User: The target is the phage gp6-like head-tail connector protein of Lacticaseibacillus saniviri, and the binder is a nanobody.

Target sequence: MHITHSGEDEYLQDLLDQAQKAVGEITGDTVEGETLPPEFQELIFERARYAYNDQLEFFNENFRDALLSRALQNYKPGGDTDE

Starting nanobody: QVQLQESGGGLVQPGGSLRLSCAASGSSFRTLIDGWYRQTPGNQRELVATIFRNGLLLYADSLKGRFTISRENAENTVYLQMNSLKPEDTAIYYCKYYIFDKRLGFVPYWGQGTQVTVSS

Modelled complex:
Amino acid sequence: MHITHSGEDEYLQDLLDQAQKAVGEITGDTVEGETLPPEFQELIFERARYAYNDQLEFFNENFRDALLSRALQNYKPGGDTDE
Amino acid sequence: QVQLQESGGGLVQPGGSLRLSCAASGSSFRTLIDGWYRQTPGNQRELVATIFRNGLLLYADSLKGRFTISRENAENTVYLQMNSLKPEDTAIYYCKYYIFDKRLGFVPYWGQGTQVTVSS
Repeated sequence: MHITHSGEDEYLQDLLDQAQKAVGEITGDTVEGETLPPEFQELIFERARYAYNDQLEFFNENFRDALLSRALQNYKPGGDTDE
Repeated sequence: QVQLQESGGGLVQPGGSLRLSCAASGSSFRTLIDGWYRQTPGNQRELVATIFRNGLLLYADSLKGRFTISRENAENTVYLQMNSLKPEDTAIYYCKYYIFDKRLGFVPYWGQGTQVTVSS
């Protein structure tokens, strides 16, 4: 355990903030406005878990398809309906 | 183990307001409160609003403008302000939260729920 009880929340918050930035940069998802896609949240949580367990170098490989899927969805924002 | 307690439900007239709160019982440093969902009999729980720890918000489209989610950062408490209530808002309102487990990640849990009844 590399987190004390009182410090764990701060560490996890840092990992979540880093994950939000890193995943969003790949997928094009943003944290602004009034919506958060559930798939974006899931990727943020998984990246934070990988980082917590010192396995971050494997995250992109293991989630490549999910990351690509989000990026493709965000490439066509605002009502482009071709699939 | 941490438990979340929803409060603030009750009986209200149409057009009225309620403020729901969701707070972790005791002290919790690994609990992330996601937001609010609601359920009517015979239906799945539906999203009302979520708030991520960094302030990111998500609302159900039909409720936008009448309901407002907010977070009290110092106490790990999430509020749902419900205005202009209608009979169709009658439901059990649940707080959803996550507890971090290093092996399993952020594991979802539900609060016990608080009844909101809007009667004409």

What is the site like?

Advisor: It is a mostly helical surface, where the target's Leu12, Leu16, Leu36, Ile44 and Phe45 lie among polar residues such as Glu8, Gln13 and Gln41. All structures and binding effects here are computed, not measured. Numbering runs sequentially along each chain rather than following an antibody scheme, and every substitution is in the nanobody.

User: What do Asp34Ala in CDR1 and Arg53Met and Leu58Asn in CDR2 do together?

Advisor: They are predicted to impair binding severely. In the starting design, Arg53 hydrogen-bonds to target Gln13, Leu58 rests against target Thr35 and Leu36, and Asp34 grazes target Gln41. The candidate cannot be placed reliably, so its contacts are unknown. The starting design remains the incumbent, the best so far, on which each candidate is built.

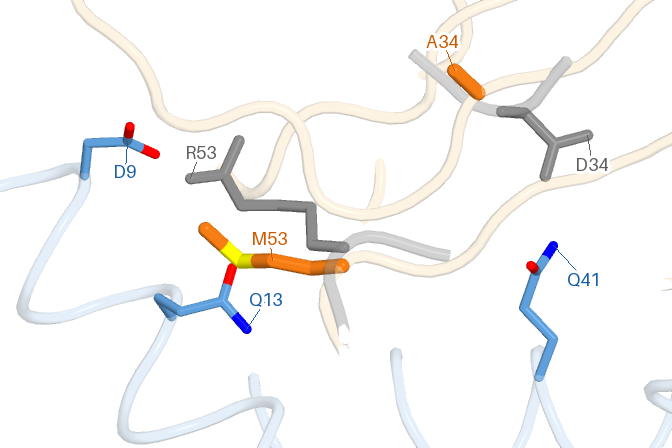
Arg53Met and Asp34Ala overlaid on the earlier pose, with old side chains gray, new ones orange, and target Asp9, Gln13 and Gln41 blue. Here and below, any dashes link polar atoms that lie close in one sampled model; some don't hold up in repeat predictions, and the text doesn't count them.

User: What about Ser28Asp in CDR1, with Phe52Trp and Leu58Asn in CDR2?

Advisor: Predicted affinity increases, and this candidate becomes the incumbent. Trp52 keeps the phenylalanine's contacts with target Leu36 and Phe45, but meets Gln41 in place of Ile44. Asn58 lies against target Glu34 and Thr35, while position 28 makes no lasting contact either way. The larger ring may fill its space better, and asparagine may suit the polar loop, but their effects cannot be separated.

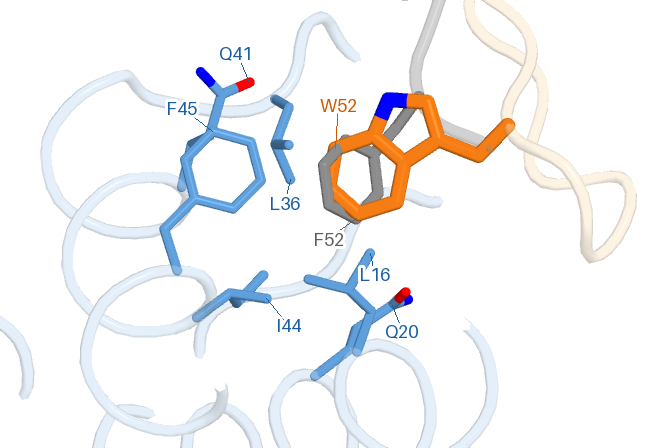
Phe52Trp among target Leu36, Gln41, Ile44 and Phe45.

User: And Leu104Gly alone, in CDR3?

Advisor: It is expected to reduce affinity sharply. Leu104 only brushes target Arg49, and the candidate has no dependable pose, so contacts do not explain the loss. Glycine may make the loop too flexible to hold its shape.

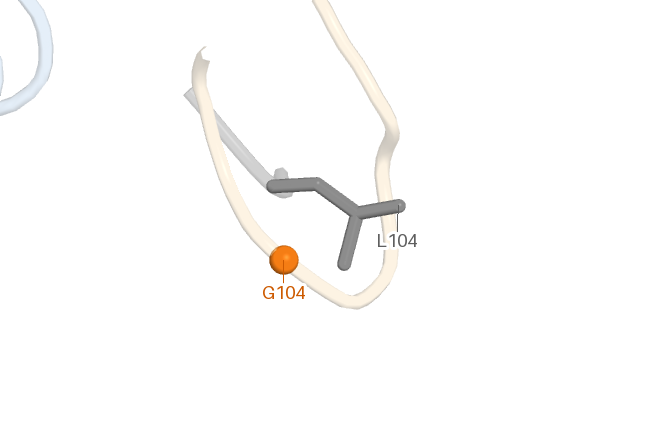
Leu104Gly overlaid on the earlier pose, with no target residue near enough to draw.

User: How do Phe29Tyr, Asn58Trp and Tyr98Val fare, one in each CDR?

Advisor: Predicted affinity decreases greatly. In the incumbent, Phe29 touches target His5, Glu8 and Asp9, Asn58 meets target Glu34 and Thr35, and Tyr98 hydrogen-bonds to target Gln41 while leaning on Phe45. The new arrangement is uncertain, though valine has neither tyrosine's reach nor its hydroxyl.

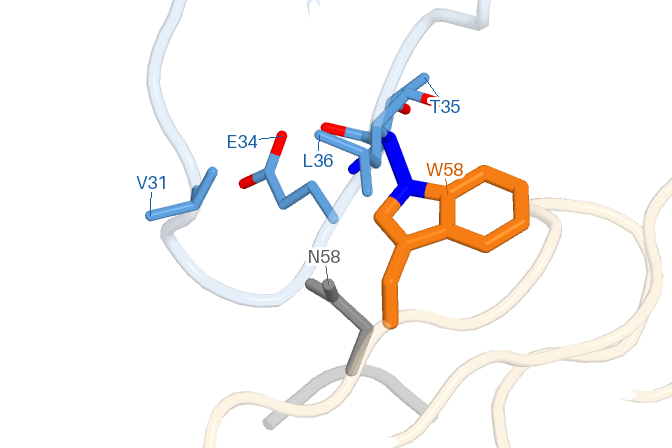
Asn58Trp beside target Val31, Glu34, Thr35 and Leu36.

User: What if CDR3 takes Tyr98Leu, Leu104Tyr and Phe106Gln?

Advisor: That is predicted to impair binding heavily, and no trustworthy pose emerges. Tyr98 and Phe106 both lie against target Phe45 in the incumbent, with Phe106 also reaching target Leu16. Removing both rings plausibly uncovers this hydrophobic patch, although the change at 104 may contribute.

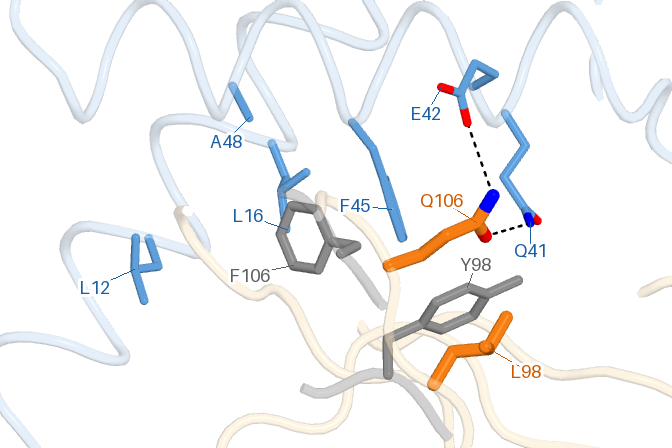
Phe106Gln and Tyr98Leu near target Leu16, Gln41 and Phe45.

User: What happens with Arg30Leu in CDR1, plus Asp101Glu and Gly105Glu in CDR3?

Advisor: Predicted affinity decreases steeply. The incumbent's Arg30 hydrogen-bonds to target Tyr52, while Asp101 and Gly105 skim target Arg49. The candidate's placement is unresolved, but a leucine side chain cannot make that bond, and a more negative binder may suit this acidic target poorly.

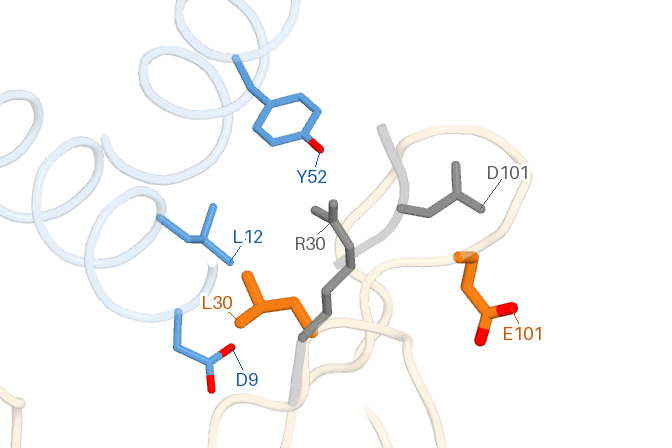
Arg30Leu and Asp101Glu overlaid on the earlier pose, near target Asp9, Leu12 and Tyr52.

User: And Leu32Pro in CDR1, with Tyr98Asn and Phe106Pro?

Advisor: These are expected to reduce affinity greatly. Each original residue touches target Phe45, and no convincing complex is found without them. Lost hydrophobic cover is a likely cause, and the prolines may also distort their loops.

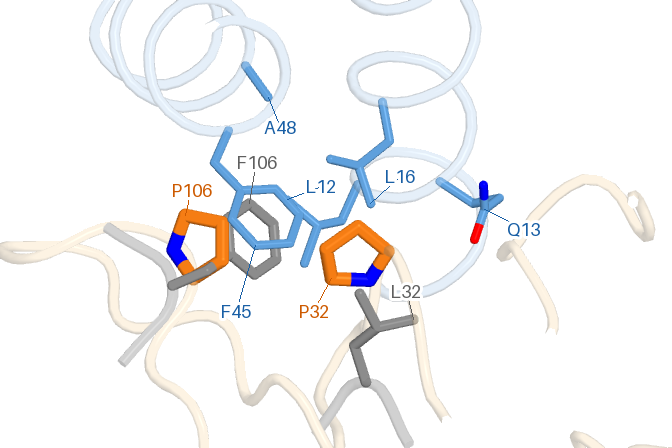
Phe106Pro and Leu32Pro overlaid on the earlier pose, near target Leu12, Leu16 and Phe45.

User: How about Leu32His, Asp101Asn and Phe106Tyr?

Advisor: This candidate is predicted to impair binding badly, and its contacts cannot be read with confidence. Leu32 and Phe106 both face target Phe45 in the incumbent. Histidine and tyrosine keep the bulk but add polar groups, which may be costly to bury there.

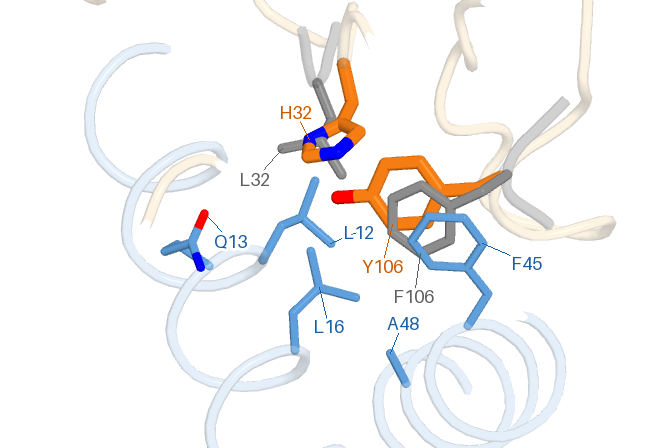
Phe106Tyr and Leu32His near target Leu12, Leu16 and Phe45.

User: What does Pro108Asp in CDR3 do on its own?

Advisor: It is predicted to improve binding and is carried forward. Neither residue at 108 holds a steady target contact, but the pose shifts. Arg30 gains contact with target His5 and a salt bridge to Asp9, Leu32 moves from target Phe45 to Leu16, and Trp52 leaves target Leu36 and Phe45. The benefit seems indirect, perhaps because removing proline lets CDR3 settle differently.

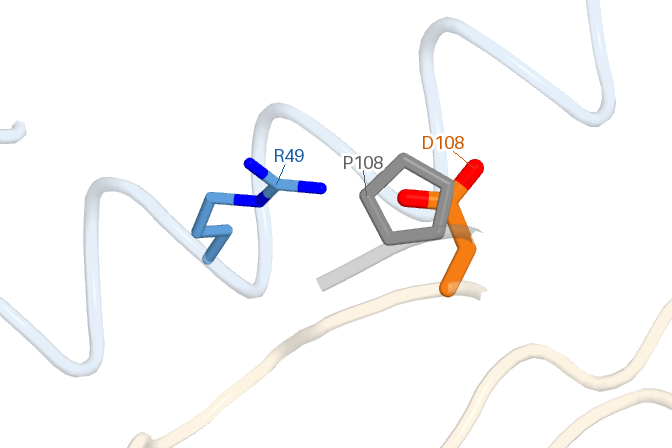
Pro108Asp near target Arg49, with the old binder overlaid on the new pose.

User: What of Ile33Leu, Trp52Thr and Lys102Asp, spread across the CDRs?

Advisor: Predicted affinity decreases drastically, with no reliable pose. In the incumbent, Ile33 touches target Gln41, Trp52 hydrogen-bonds to that glutamine and lies on target Ile44, and Lys102 forms a salt bridge with target Glu8. Threonine probably leaves a gap, and aspartate could repel Glu8.

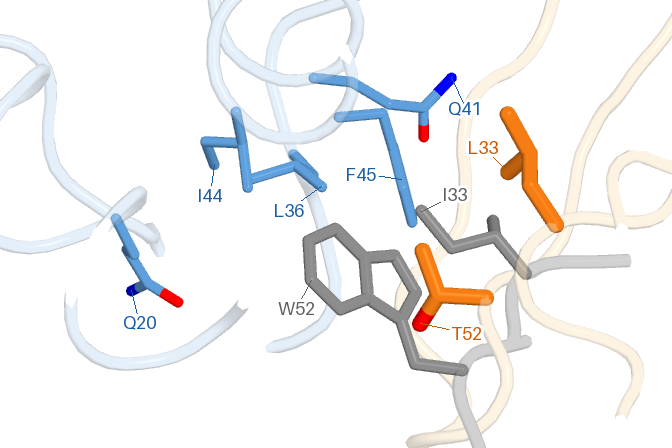
Trp52Thr and Ile33Leu near target Gln41, Ile44 and Phe45.

User: And Ile33Leu by itself?

Advisor: It is expected to reduce affinity strongly. Leu33 still touches target Gln41, and Trp52 gains target Leu16, but framework Tyr37 loses its hydrogen bond to Gln41 and Lys102 its salt bridge to target Glu8. Isoleucine's branching close to the backbone may help position its neighbours.

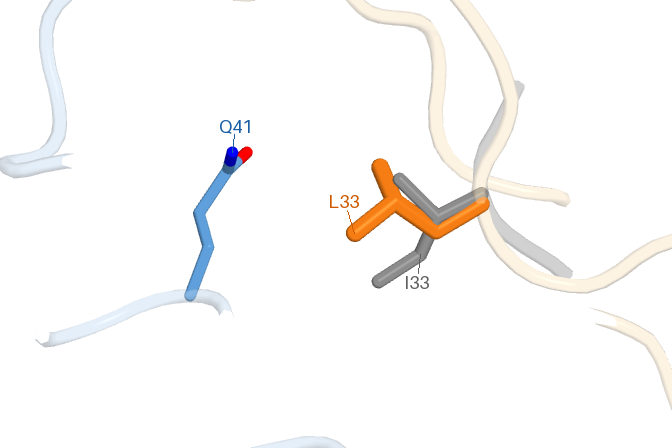
Ile33Leu beside target Gln41.

User: What is the effect of Leu32Val in CDR1, Asn58Asp in CDR2 and Phe100Ser in CDR3?

Advisor: The combination is predicted to impair binding greatly, and its placement is uncertain. In the incumbent, Leu32 lies over target Leu12 and Leu16, Phe100 rests on target Leu12 and Tyr52, and Asn58 hydrogen-bonds to target Gln41 and the backbone of target Leu36. The smaller valine and serine probably cover less hydrophobic surface, and an aspartate side chain cannot donate hydrogen bonds as asparagine does.

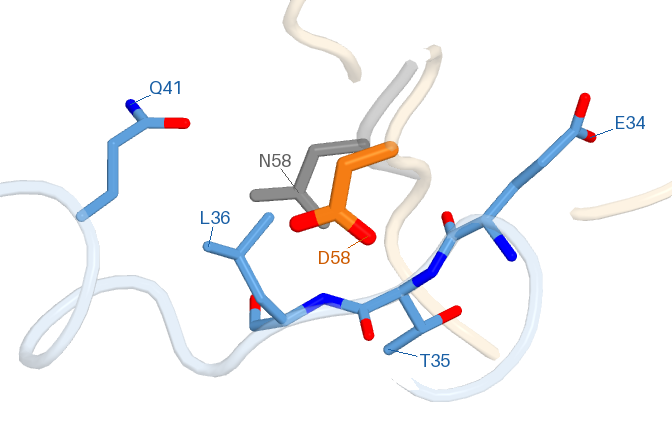
Asn58Asp overlaid on the earlier pose, near target Glu34, Thr35, Leu36 and Gln41.

User: What follows from Asn54Glu and Tyr59Arg in CDR2, with Ile99Leu in CDR3?

Advisor: Predicted affinity decreases by a wide margin. Position 54 loses contact with target Gln13. Tyr59's backbone bonds to target Glu34 and Thr35 give way to bonds from Arg59 to the backbone of target Val31, Gly33 and Glu34, and Asn58 loses its bond to target Leu36. Position 99 stays marginal. The new contacts apparently do not repay disturbing the fit along this target loop.

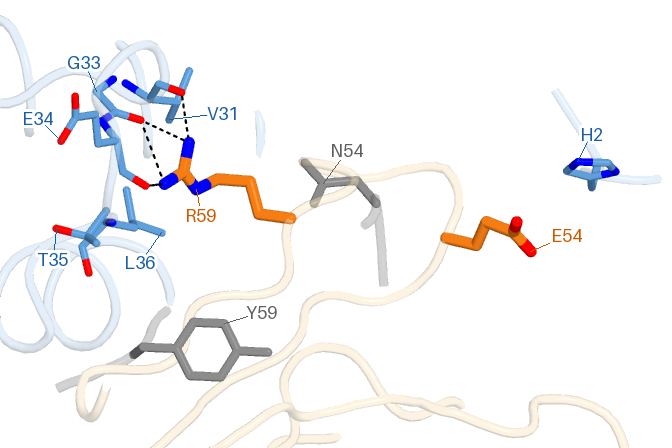
Tyr59Arg and Asn54Glu with target Val31, Gly33, Glu34 and Leu36, the old binder overlaid on the new pose.

User: How does a candidate with Leu32Lys, Tyr59Glu and Phe106Leu do?

Advisor: The set is predicted to impair binding severely, leaving the pose undetermined. The incumbent's Leu32 covers target Leu12 and Leu16, and Phe106 nestles among target Leu12, Leu15, Phe45, Ala48, Arg49 and Tyr52. Leucine may underfill that pocket, while lysine would bring charge to a hydrophobic patch and Glu59 would sit near target Glu34.

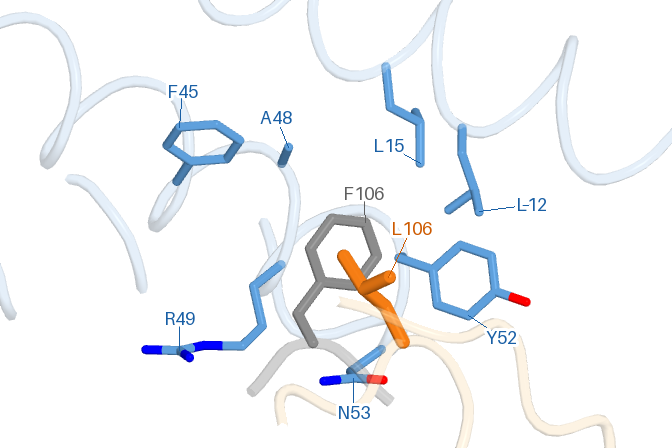
Phe106Leu among target Leu12, Leu15, Phe45, Ala48, Arg49 and Tyr52.

User: What about Asp34Ala in CDR1, with Ile99Val and Val107Gln in CDR3?

Advisor: Together they are expected to enhance affinity, giving a new incumbent. Before and after, position 34 has no stable contact, and 99 and 107 only graze target Phe45. Elsewhere, Lys96 gains a salt bridge to target Glu42 and Phe100 reaches target Glu8, although Lys102 loses its bridge to Glu8 and Asp108 nears the like-charged Glu42. The gain looks indirect and cannot be assigned to one substitution.

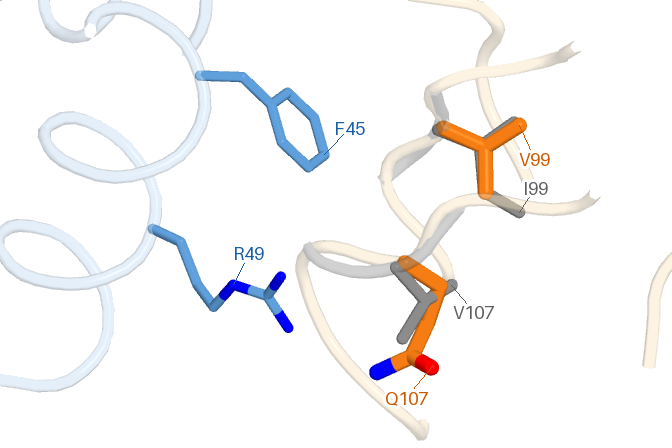
Val107Gln and Ile99Val near target Phe45 and Arg49.

User: And Trp52Asn, Asn58Leu and Tyr59Leu, all in CDR2?

Advisor: Predicted affinity decreases sharply. Position 52 lets go of target Gln41 and Ile44, and position 59 of target Glu34 and Thr35. Leu58 still touches target Leu36 but lacks asparagine's hydrogen bonds to that residue's backbone and to target Gln41. A new salt bridge from Asp108 to target Arg49 appears too little to compensate.

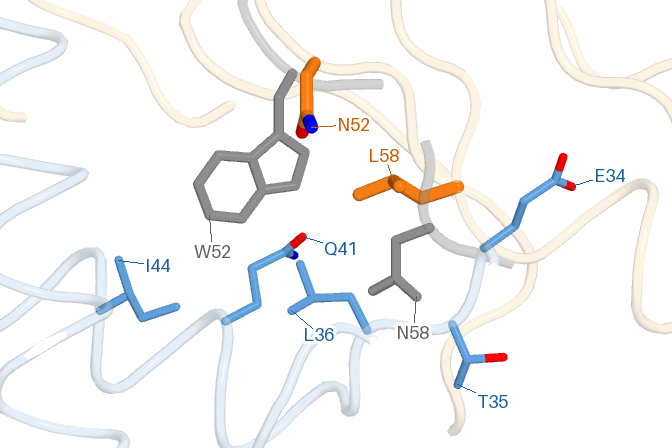
Asn58Leu and Trp52Asn near target Leu36, Gln41 and Ile44.

User: What does Phe100Val do in CDR3?

Advisor: It is predicted to impair binding. Valine keeps contact with target Leu12 and Tyr52 but no longer reaches Glu8. Lys96 also loses its bridge to target Glu42, and Phe106 its contact with target Leu12, while Asn54 gains a bond to target Asp17. The ring may help seat the rest of CDR3.

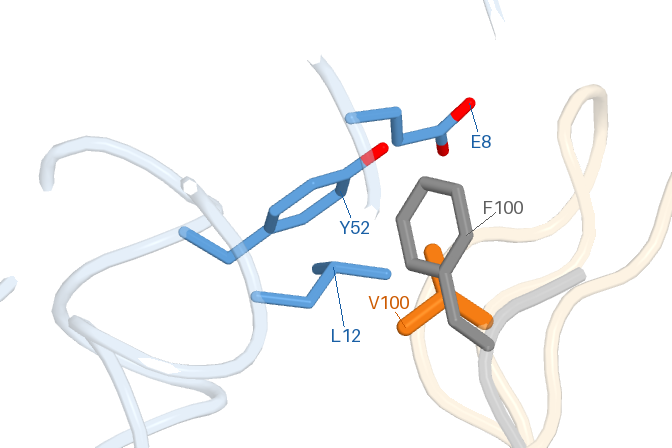
Phe100Val beside target Glu8, Leu12 and Tyr52.

User: And Asp108Glu?

Advisor: Predicted affinity is essentially unchanged, so the incumbent stays. The longer side chain reaches target Phe45, but remains near target Glu42 and also approaches Glu46. Tyr98 gains a hydrogen bond to target Gln41 as Arg30 loses one to target His5. Added packing and added repulsion may cancel.

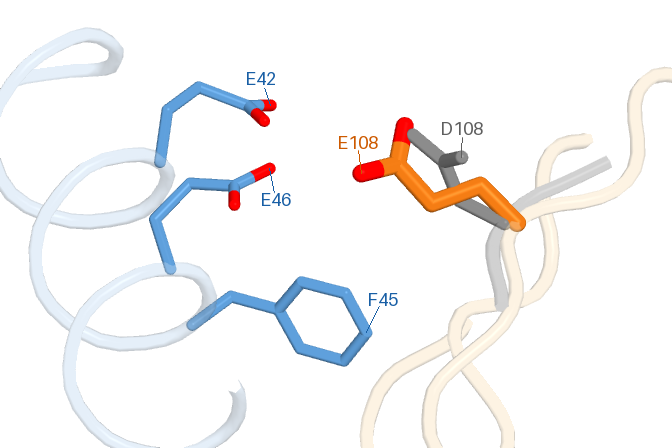
Asp108Glu near target Glu42, Phe45 and Glu46.

User: Which design is best overall?

Advisor: It is the incumbent carrying Ser28Asp, Asp34Ala, Phe52Trp, Leu58Asn, Ile99Val, Val107Gln and Pro108Asp. Its predicted binding is far better than the starting design's, and its interface is modelled with confidence.

Final nanobody: QVQLQESGGGLVQPGGSLRLSCAASGSDFRTLIAGWYRQTPGNQRELVATIWRNGLLNYADSLKGRFTISRENAENTVYLQMNSLKPEDTAIYYCKYYVFDKRLGFQDYWGQGTQVTVSS

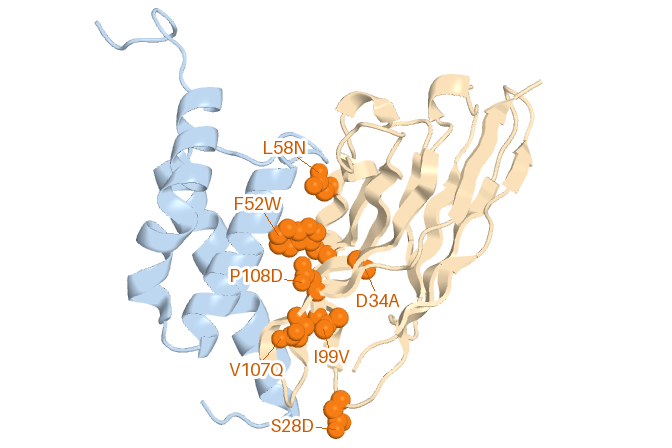
The final complex, with the target pale blue, the binder pale orange and side chains that differ from the start as orange spheres.

User: What does this target want from a binder?

Advisor: The predictions favor a hydrophobic centre, with binder Phe106 between target Leu12, Phe45 and Tyr52, Phe100 beside it, and Leu32 over target Leu12 and Leu16. Around target Gln41, they favor Ile33 and a large aromatic at 52, supported by hydrogen bonds from binder Tyr37 and Thr50. Binder Asn58 and Tyr59 hold the target loop from Glu34 to Leu36. The acidic rim suits positive or hydrogen-bonding partners: Arg30 for target Glu8 and Asp9, and Lys96 and Tyr98 for target Glu42.

They disfavor valine at 100, leucine at 33 and glycine at 104, each on its own. Shrinking the rings at 52, 98 or 106, or putting polar groups or proline at 32 or 106, also looks unfavorable, though that evidence comes from combined substitutions. Positions with little direct contact, such as 104 and 108, deserve care too, probably because they shape the loop that carries the interface.